Antibody design against a BUB1 N-terminal domain-containing protein

The target is a BUB1 N-terminal domain-containing protein from Percomorphaceae: ISYQDPIALFSHVFSKGVGTRTAAFYMAWAQQFEQKSMNEQADVVYQKALENQAQPTDAVLHHYRLEEVSQTSAKADQCAPSPPITTKI

The starting antibody Fv, numbered sequentially along each chain, is: VH: QVQLVESGGNVVQPGRSLRLSCTASGFTFRRNFMHWVRQAPDKGLEWVAIILVRGNRQFYADSVKGRFTISRDNSKDTLYLQMNSLRAEDTAVYYCAKVSDPSSEYEEFDVWGQGTTVTVSS VL: DIQMTQSPSTLSASVGDRVTITCRASQSIDDYLAWYQQKPGKAPKLLIYKASNLASGVPSRFSGSGSGTEFTLTISGLQPDDFATYYCQQRYSGRTFGQGTKVEIK

Here is the predicted structure of the unmutated complex.
Amino acid sequence: ISYQDPIALFSHVFSKGVGTRTAAFYMAWAQQFEQKSMNEQADVVYQKALENQAQPTDAVLHHYRLEEVSQTSAKADQCAPSPPITTKI
Amino acid sequence: QVQLVESGGNVVQPGRSLRLSCTASGFTFRRNFMHWVRQAPDKGLEWVAIILVRGNRQFYADSVKGRFTISRDNSKDTLYLQMNSLRAEDTAVYYCAKVSDPSSEYEEFDVWGQGTTVTVSS
Amino acid sequence: DIQMTQSPSTLSASVGDRVTITCRASQSIDDYLAWYQQKPGKAPKLLIYKASNLASGVPSRFSGSGSGTEFTLTISGLQPDDFATYYCQQRYSGRTFGQGTKVEIK
Repeated sequence: ISYQDPIALFSHVFSKGVGTRTAAFYMAWAQQFEQKSMNEQADVVYQKALENQAQPTDAVLHHYRLEEVSQTSAKADQCAPSPPITTKI
Repeated sequence: QVQLVESGGNVVQPGRSLRLSCTASGFTFRRNFMHWVRQAPDKGLEWVAIILVRGNRQFYADSVKGRFTISRDNSKDTLYLQMNSLRAEDTAVYYCAKVSDPSSEYEEFDVWGQGTTVTVSS
Repeated sequence: DIQMTQSPSTLSASVGDRVTITCRASQSIDDYLAWYQQKPGKAPKLLIYKASNLASGVPSRFSGSGSGTEFTLTISGLQPDDFATYYCQQRYSGRTFGQGTKVEIK
């Protein structure tokens, strides 16, 4: 795992089944991707949270809504295309 | 102002299909999660489904999973509910609802449509 | 599923009365609780969000309190416009509603 890869740490912890029902875990994981503008990967993390019924679920949905709104309306509220997703890993 | 208008409710026999529509105005539809909520006679309110802003993720109540499909067309500011394999217990007034403004810290249903009535009976 | 239980189911009251409706959750929902008012033939209307915050345009005679598993909606000085059915709703995990409390005259 690279020096700059807390994302791999979250993925490893998830694979061990730790924190899979806790919204805070998934939101911290998604935030790592969001900080790097890797929004497709953040989307996958939010989906995992909802599939695993992480609680409180509404906190996950709220943060997911903010992330999706940022993607879809970033250049404009004039029907601009969605912003590109940047992958940094 | 902010308005949601449902349509497509009807009287149908069990096993049949029906498609509901909800047209939105007065807010930025494509930035809002949209929901369906139903209210049966002598029963309370029951959440049915949510669709996220891009329409690529949907979640359903267990009572309708596999039979109902929520979808949206952001170019027409319209929400849909496809209801297949209808049962008597699906008889209800169906509301579309939006949650609060995206910048809000809460996700309560702040605007509801007037409702459209679905009756499933033989 | 988080079950929401309201009490009472029906409440008779006079104009000017102070009425209290309670809502109990089957597990802690922190402050993820809303109250709605519904009049016959109309859609529900949001009254209270986050357990205690008044929604826009709602009269100050309405108030909400509680957190965790026990919540109350209070109407101070009941008015003719307040005869309706009231629902609590949690959004901590999924969204479930209480069964409703009908507030009737007399």

Every structure and binding outcome described here comes from computation, not from experiment.

1. Q: VH P102 rests against target R65. What follows from changing P to I at position 102? A: The modelled interface improves, and the change enters the parent sequence. Isoleucine keeps the contact and also reaches target L66 and V69, suggesting that a longer nonpolar side chain suits this hydrophobic patch of helix.

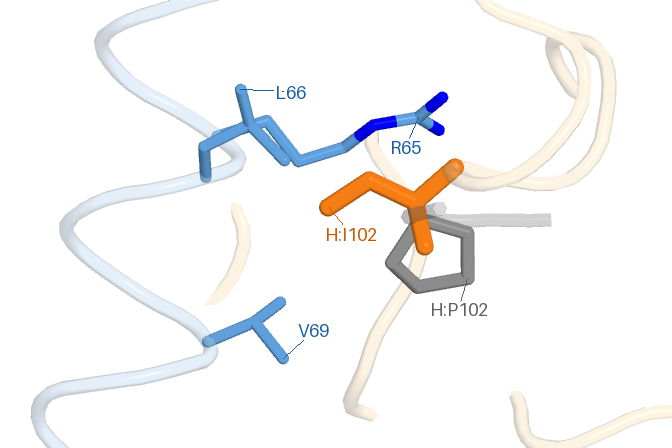
P (gray) to I (orange) at VH position 102, with target R65, L66 and V69 in blue. In every panel, a dashed line is a polar contact in that particular model; the discussion ignores those that don't recur across predictions.

2. Q: VH L52 touches target Y64 and E68, while VH V53 touches target R65 and E68, its backbone hydrogen-bonding to the latter. What about L to M at position 52 with V to R at position 53? A: Predicted binding weakens, so the parent sequence stays. No reliable bound structure emerges. Arginine may be repelled by target R65, but either change could be responsible.

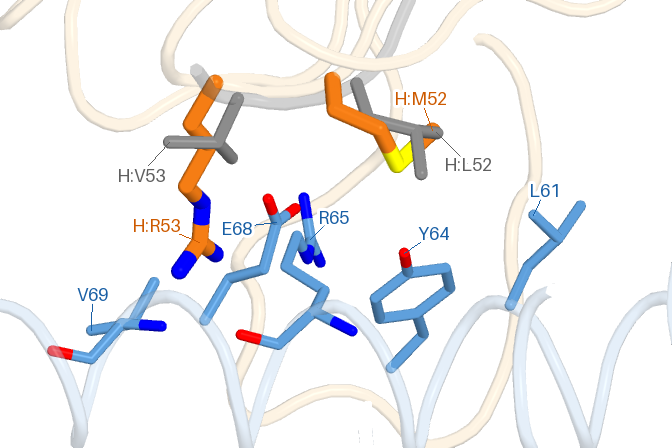
VH L52 to M and V53 to R, overlaid on the parent's pose near target Y64, R65 and E68.

3. Q: VH R57 forms a salt bridge with target D43 and a hydrogen bond with target Q47. How does R to K at position 57 fare? A: The modelled interface is about as good as before, and arginine is retained. Lysine touches target Q47 but makes neither bond, so those bonds seem to add little here.

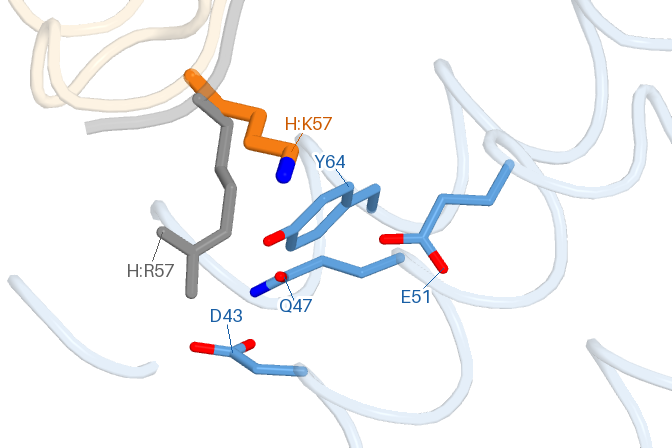
VH R57 to K, with target D43, Q47, E51 and Y64.

4. Q: VH D101 grazes target R65, and VH I102 lies against target R65, L66 and V69. What comes of D to L at position 101 with I to E at position 102? A: The modelled interface deteriorates sharply, and both changes are dropped. The antibody cannot be placed with confidence. A charge beside the hydrophobic patch may be costly, as may losing the aspartate.

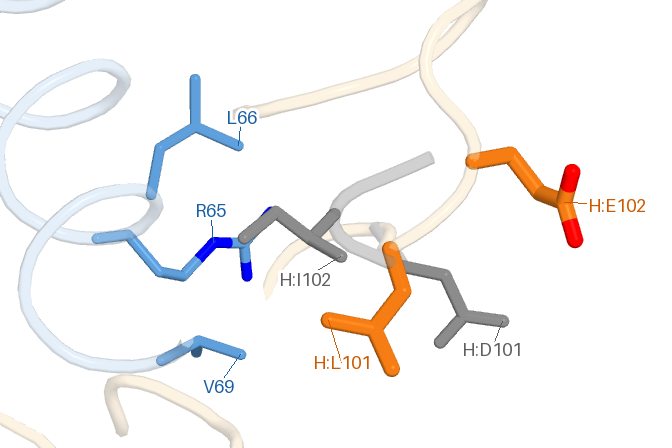
VH D101 to L and I102 to E, overlaid on the parent's pose near target R65, L66 and V69.

5. Q: VH V53 contacts target R65 and E68. VL Y92 lies against target Q55 and P56 and shares a backbone hydrogen bond with target T57. What about V to Y at VH position 53 with Y to L at VL position 92? A: This variant is predicted to bind much more weakly and is set aside. Its placement is uncertain, and this step alone cannot separate the two changes.

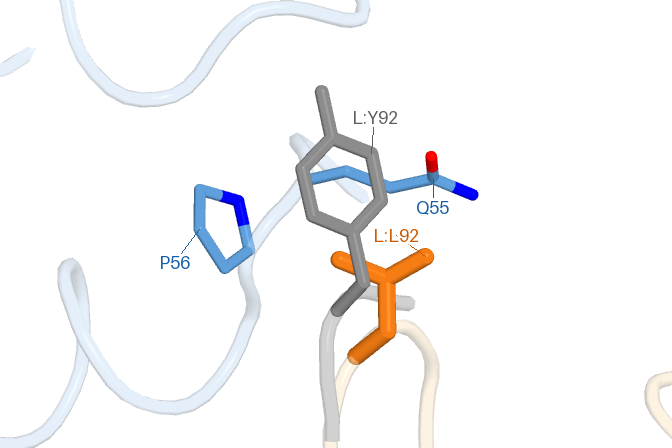
VL Y92 to L, with target Q55 and P56.

6. Q: VH E107 touches target D58, hydrogen-bonds to target H62 and forms a salt bridge with target R65. VL Y92 covers target Q55 and P56. What happens with E to K at VH position 107 and Y to W at VL position 92? A: Predicted binding is far weaker, and neither change is kept. There is no dependable structure to inspect. Reversing the charge beside target R65 is a plausible cause, though the bulkier tryptophan may contribute.

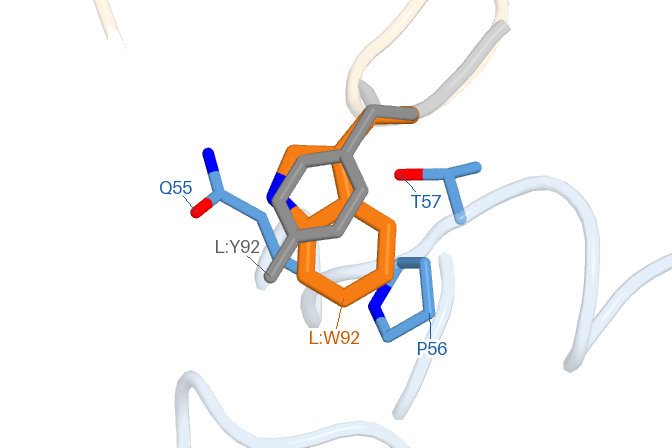
VL Y92 to W, overlaid on the parent's pose near target Q55, P56 and T57.

7. Q: In the first VH loop, R31 touches target V69 and N32 hydrogen-bonds to target R65. What do R to D at position 31 and N to K at position 32 do? A: The modelled interface deteriorates, and the parent sequence stands. VH D31 still touches target V69, but VH K32 puts a positive charge near target R65, and VH I102 loses target L66. Trading a hydrogen bond for repulsion probably accounts for some of the decline.

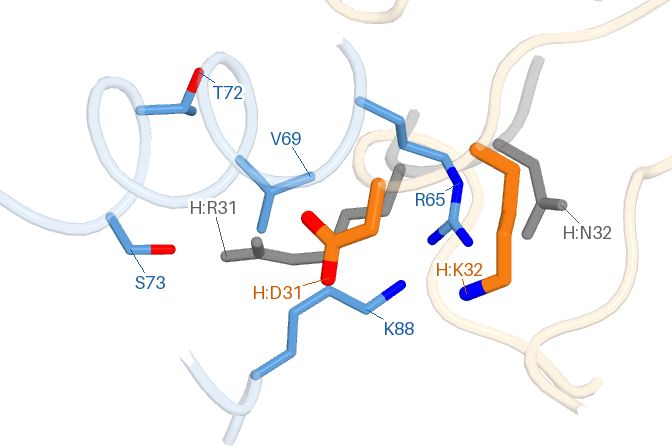
VH R31 to D and N32 to K, with target R65, V69 and T72.

8. Q: VH R54 makes a salt bridge with target E68, and VL Y92 sits on target Q55 and P56. How do R to H at VH position 54 and Y to R at VL position 92 fare? A: Much weaker binding is predicted, so both are discarded. No trustworthy pose results. Mostly neutral histidine would probably lose the salt bridge, while arginine removes an aromatic ring, and either could matter.

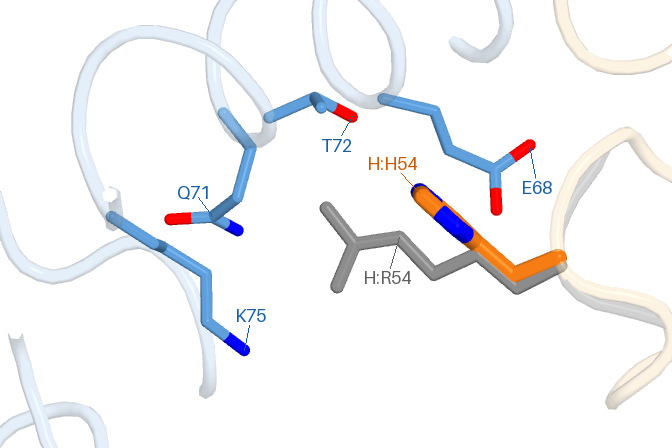
VH R54 to H, overlaid on the parent's pose near target E68, Q71, T72 and K75.

9. Q: VH F59 leans on target L50. What is the effect of F to T at position 59? A: The modelled interface improves greatly, and the change joins the parent sequence. Threonine touches both target L50 and E51. VH I50, L52 and V53 gain contacts with target L50, D43 and Y64, respectively. Meanwhile VH R31 leaves target V69, VH V53 loses its backbone bond to target E68, and VH R57 loses its salt bridge. The smaller side chain may let the second VH loop settle differently against the helices.

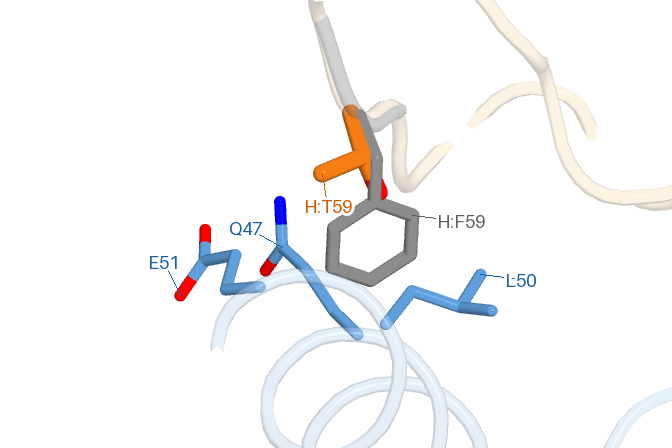
VH F59 to T, with the old binder overlaid on the new pose near target Q47, L50 and E51.

10. Q: VH E107 now contacts target D58, L61, H62 and R65. VL S93 hydrogen-bonds to target R21, Q55 and the Q53 backbone. What about E to I at VH position 107 with S to D at VL position 93? A: The pair is predicted to bind far more weakly and is not kept. The bound arrangement is unclear, but both changes could disrupt polar bonds.

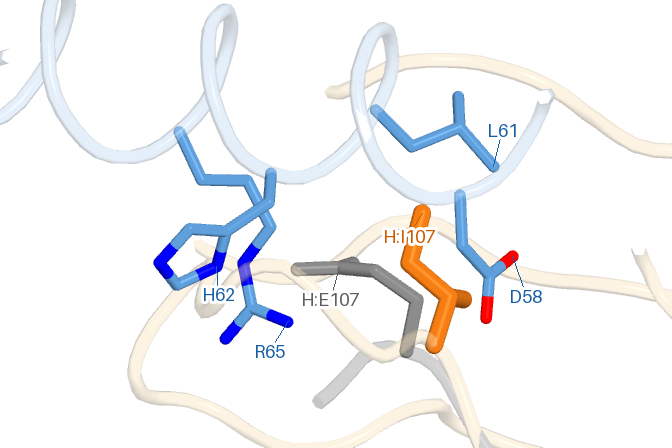
VH E107 to I, overlaid on the parent's pose near target D58, L61, H62 and R65.

11. Q: The backbone of VL G94 hydrogen-bonds to target T57. What does G to T at position 94 do? A: The modelled interface deteriorates markedly, so glycine stays. Threonine touches target Q53, but the backbone bond disappears. VH L52 moves from target D43 to target L50, while VH I50 and R54 lose target L50 and N39, respectively. This loop may need glycine's small size or flexibility.

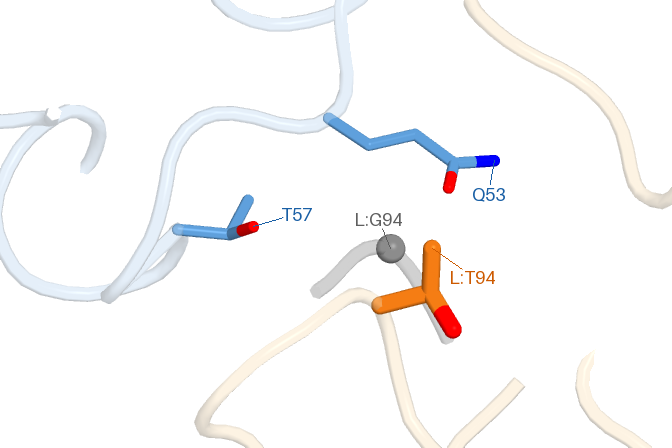
VL G94 to T, with target Q53 and T57.

12. Q: VH E107 bonds to target H62 and R65. What happens with E to I at position 107 alone? A: Predicted binding falls steeply, and glutamate is retained. No convincing pose is found, even with VL S93 intact. Isoleucine can supply neither the hydrogen bond nor the salt bridge, which likely explains the loss.

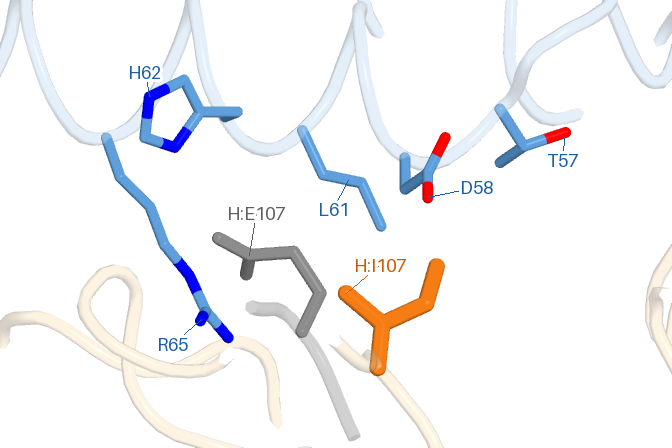
VH E107 to I, with target D58, L61, H62 and R65.

13. Q: VH E105 only brushes target H62. What follows from E to P at position 105? A: The variant is predicted to bind much more weakly and is dropped. Proline brushes the same residue, while VH R54 loses its packing against target D43 and VL S93 its bond to the target Q53 backbone. The local contacts do not explain so large an effect; proline may distort the loop.

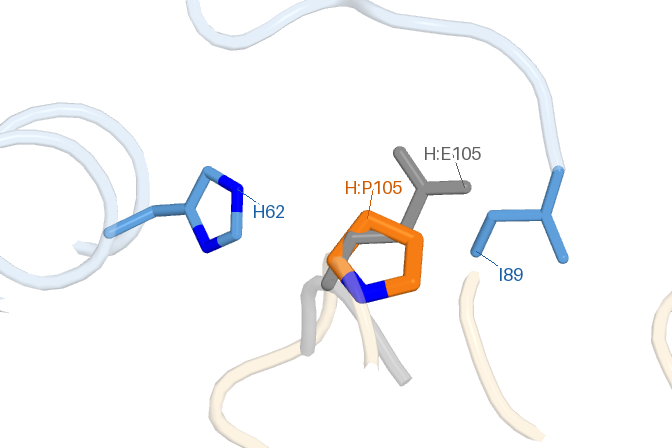
VH E105 to P, with target H62 and I89.

14. Q: VL Y92 lies on target Q55 and P56, with its backbone bonded to target T57. How does Y to L at position 92 fare alone? A: The modelled interface deteriorates severely, and tyrosine stays. The antibody's placement becomes unreliable without any change at VH position 53. Leucine probably cannot replace a flat ring against the target's proline.

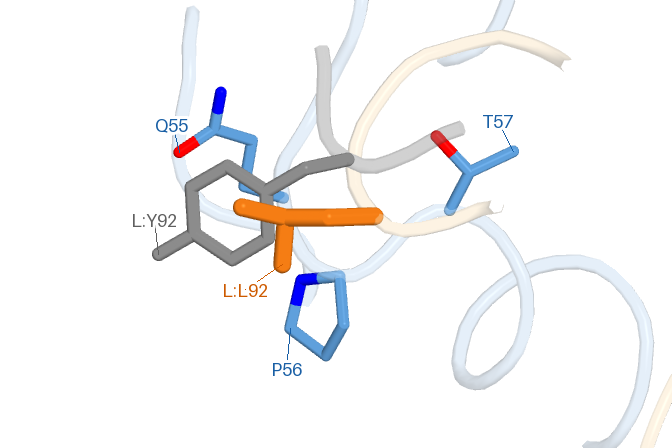
VL Y92 to L, with target Q55, P56 and T57.

15. Q: VH F33 contacts target L61, Y64 and R65, while VH Y106 grazes target H62 and R65. What comes of F to Y at position 33 with Y to S at position 106? A: The design is predicted to bind more tightly, and both changes are kept. VH Y33 retains target L61 and Y64, and the VH S106 backbone hydrogen-bonds to target R65. Target Y64 exchanges a hydrogen bond with VH R54 for one with the VH V53 backbone. The new bonds may help, but neither change can be credited alone.

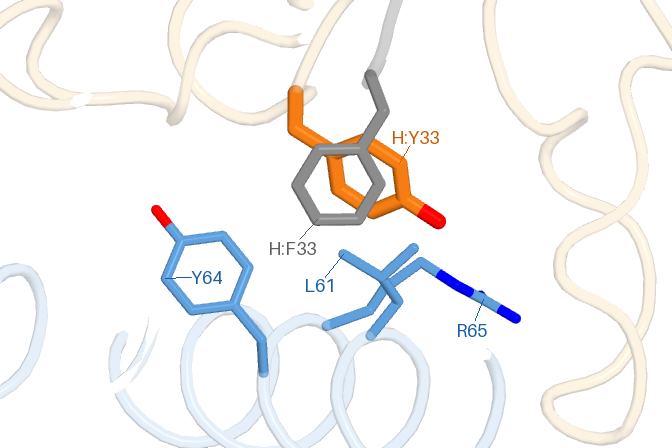
VH F33 to Y, with target L61, Y64 and R65.

The best design carries VH Y33, T59, I102 and S106, and is predicted to bind far more tightly than the start: VH: QVQLVESGGNVVQPGRSLRLSCTASGFTFRRNYMHWVRQAPDKGLEWVAIILVRGNRQTYADSVKGRFTISRDNSKDTLYLQMNSLRAEDTAVYYCAKVSDISSESEEFDVWGQGTTVTVSS VL: DIQMTQSPSTLSASVGDRVTITCRASQSIDDYLAWYQQKPGKAPKLLIYKASNLASGVPSRFSGSGSGTEFTLTISGLQPDDFATYYCQQRYSGRTFGQGTKVEIK

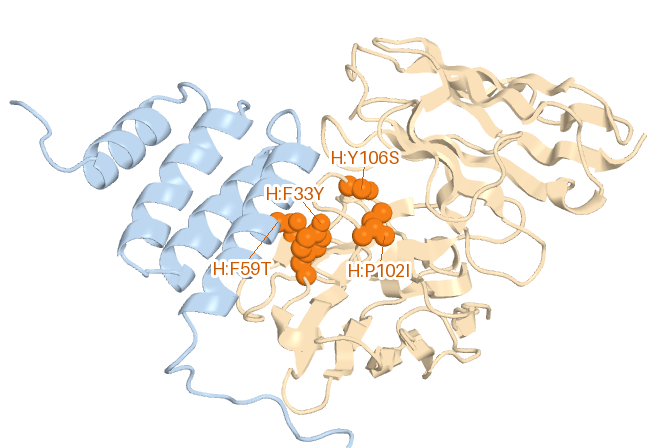
The final complex, with the target pale blue, the binder pale orange and the changed side chains as orange spheres.

The predictions favor a binder that grips both the target's helices and its Q53 to P56 loop. On the helices, they favor glutamate at VH 107 for target H62 and R65, an aromatic ring at VH 33 against target L61 and Y64, and compact threonine over phenylalanine at VH 59. Nonpolar VH I50, L52 and V53 supply packing, VH R54 pairs with target D43 and E68, and VL R91 and R95 pair with target D58. At the loop, they favor tyrosine at VL 92 and glycine at VL 94, flanking the hydrogen-bonding VL S93.

VH 57 tolerates lysine in the earlier pose. Isoleucine at VH 102 helps when introduced, although it no longer contacts the target in the final model. The predictions argue against isoleucine at VH 107, proline at VH 105, leucine at VL 92 and threonine at VL 94. Less certainly, because the evidence comes from paired changes, they also discourage new positive charge near target R65.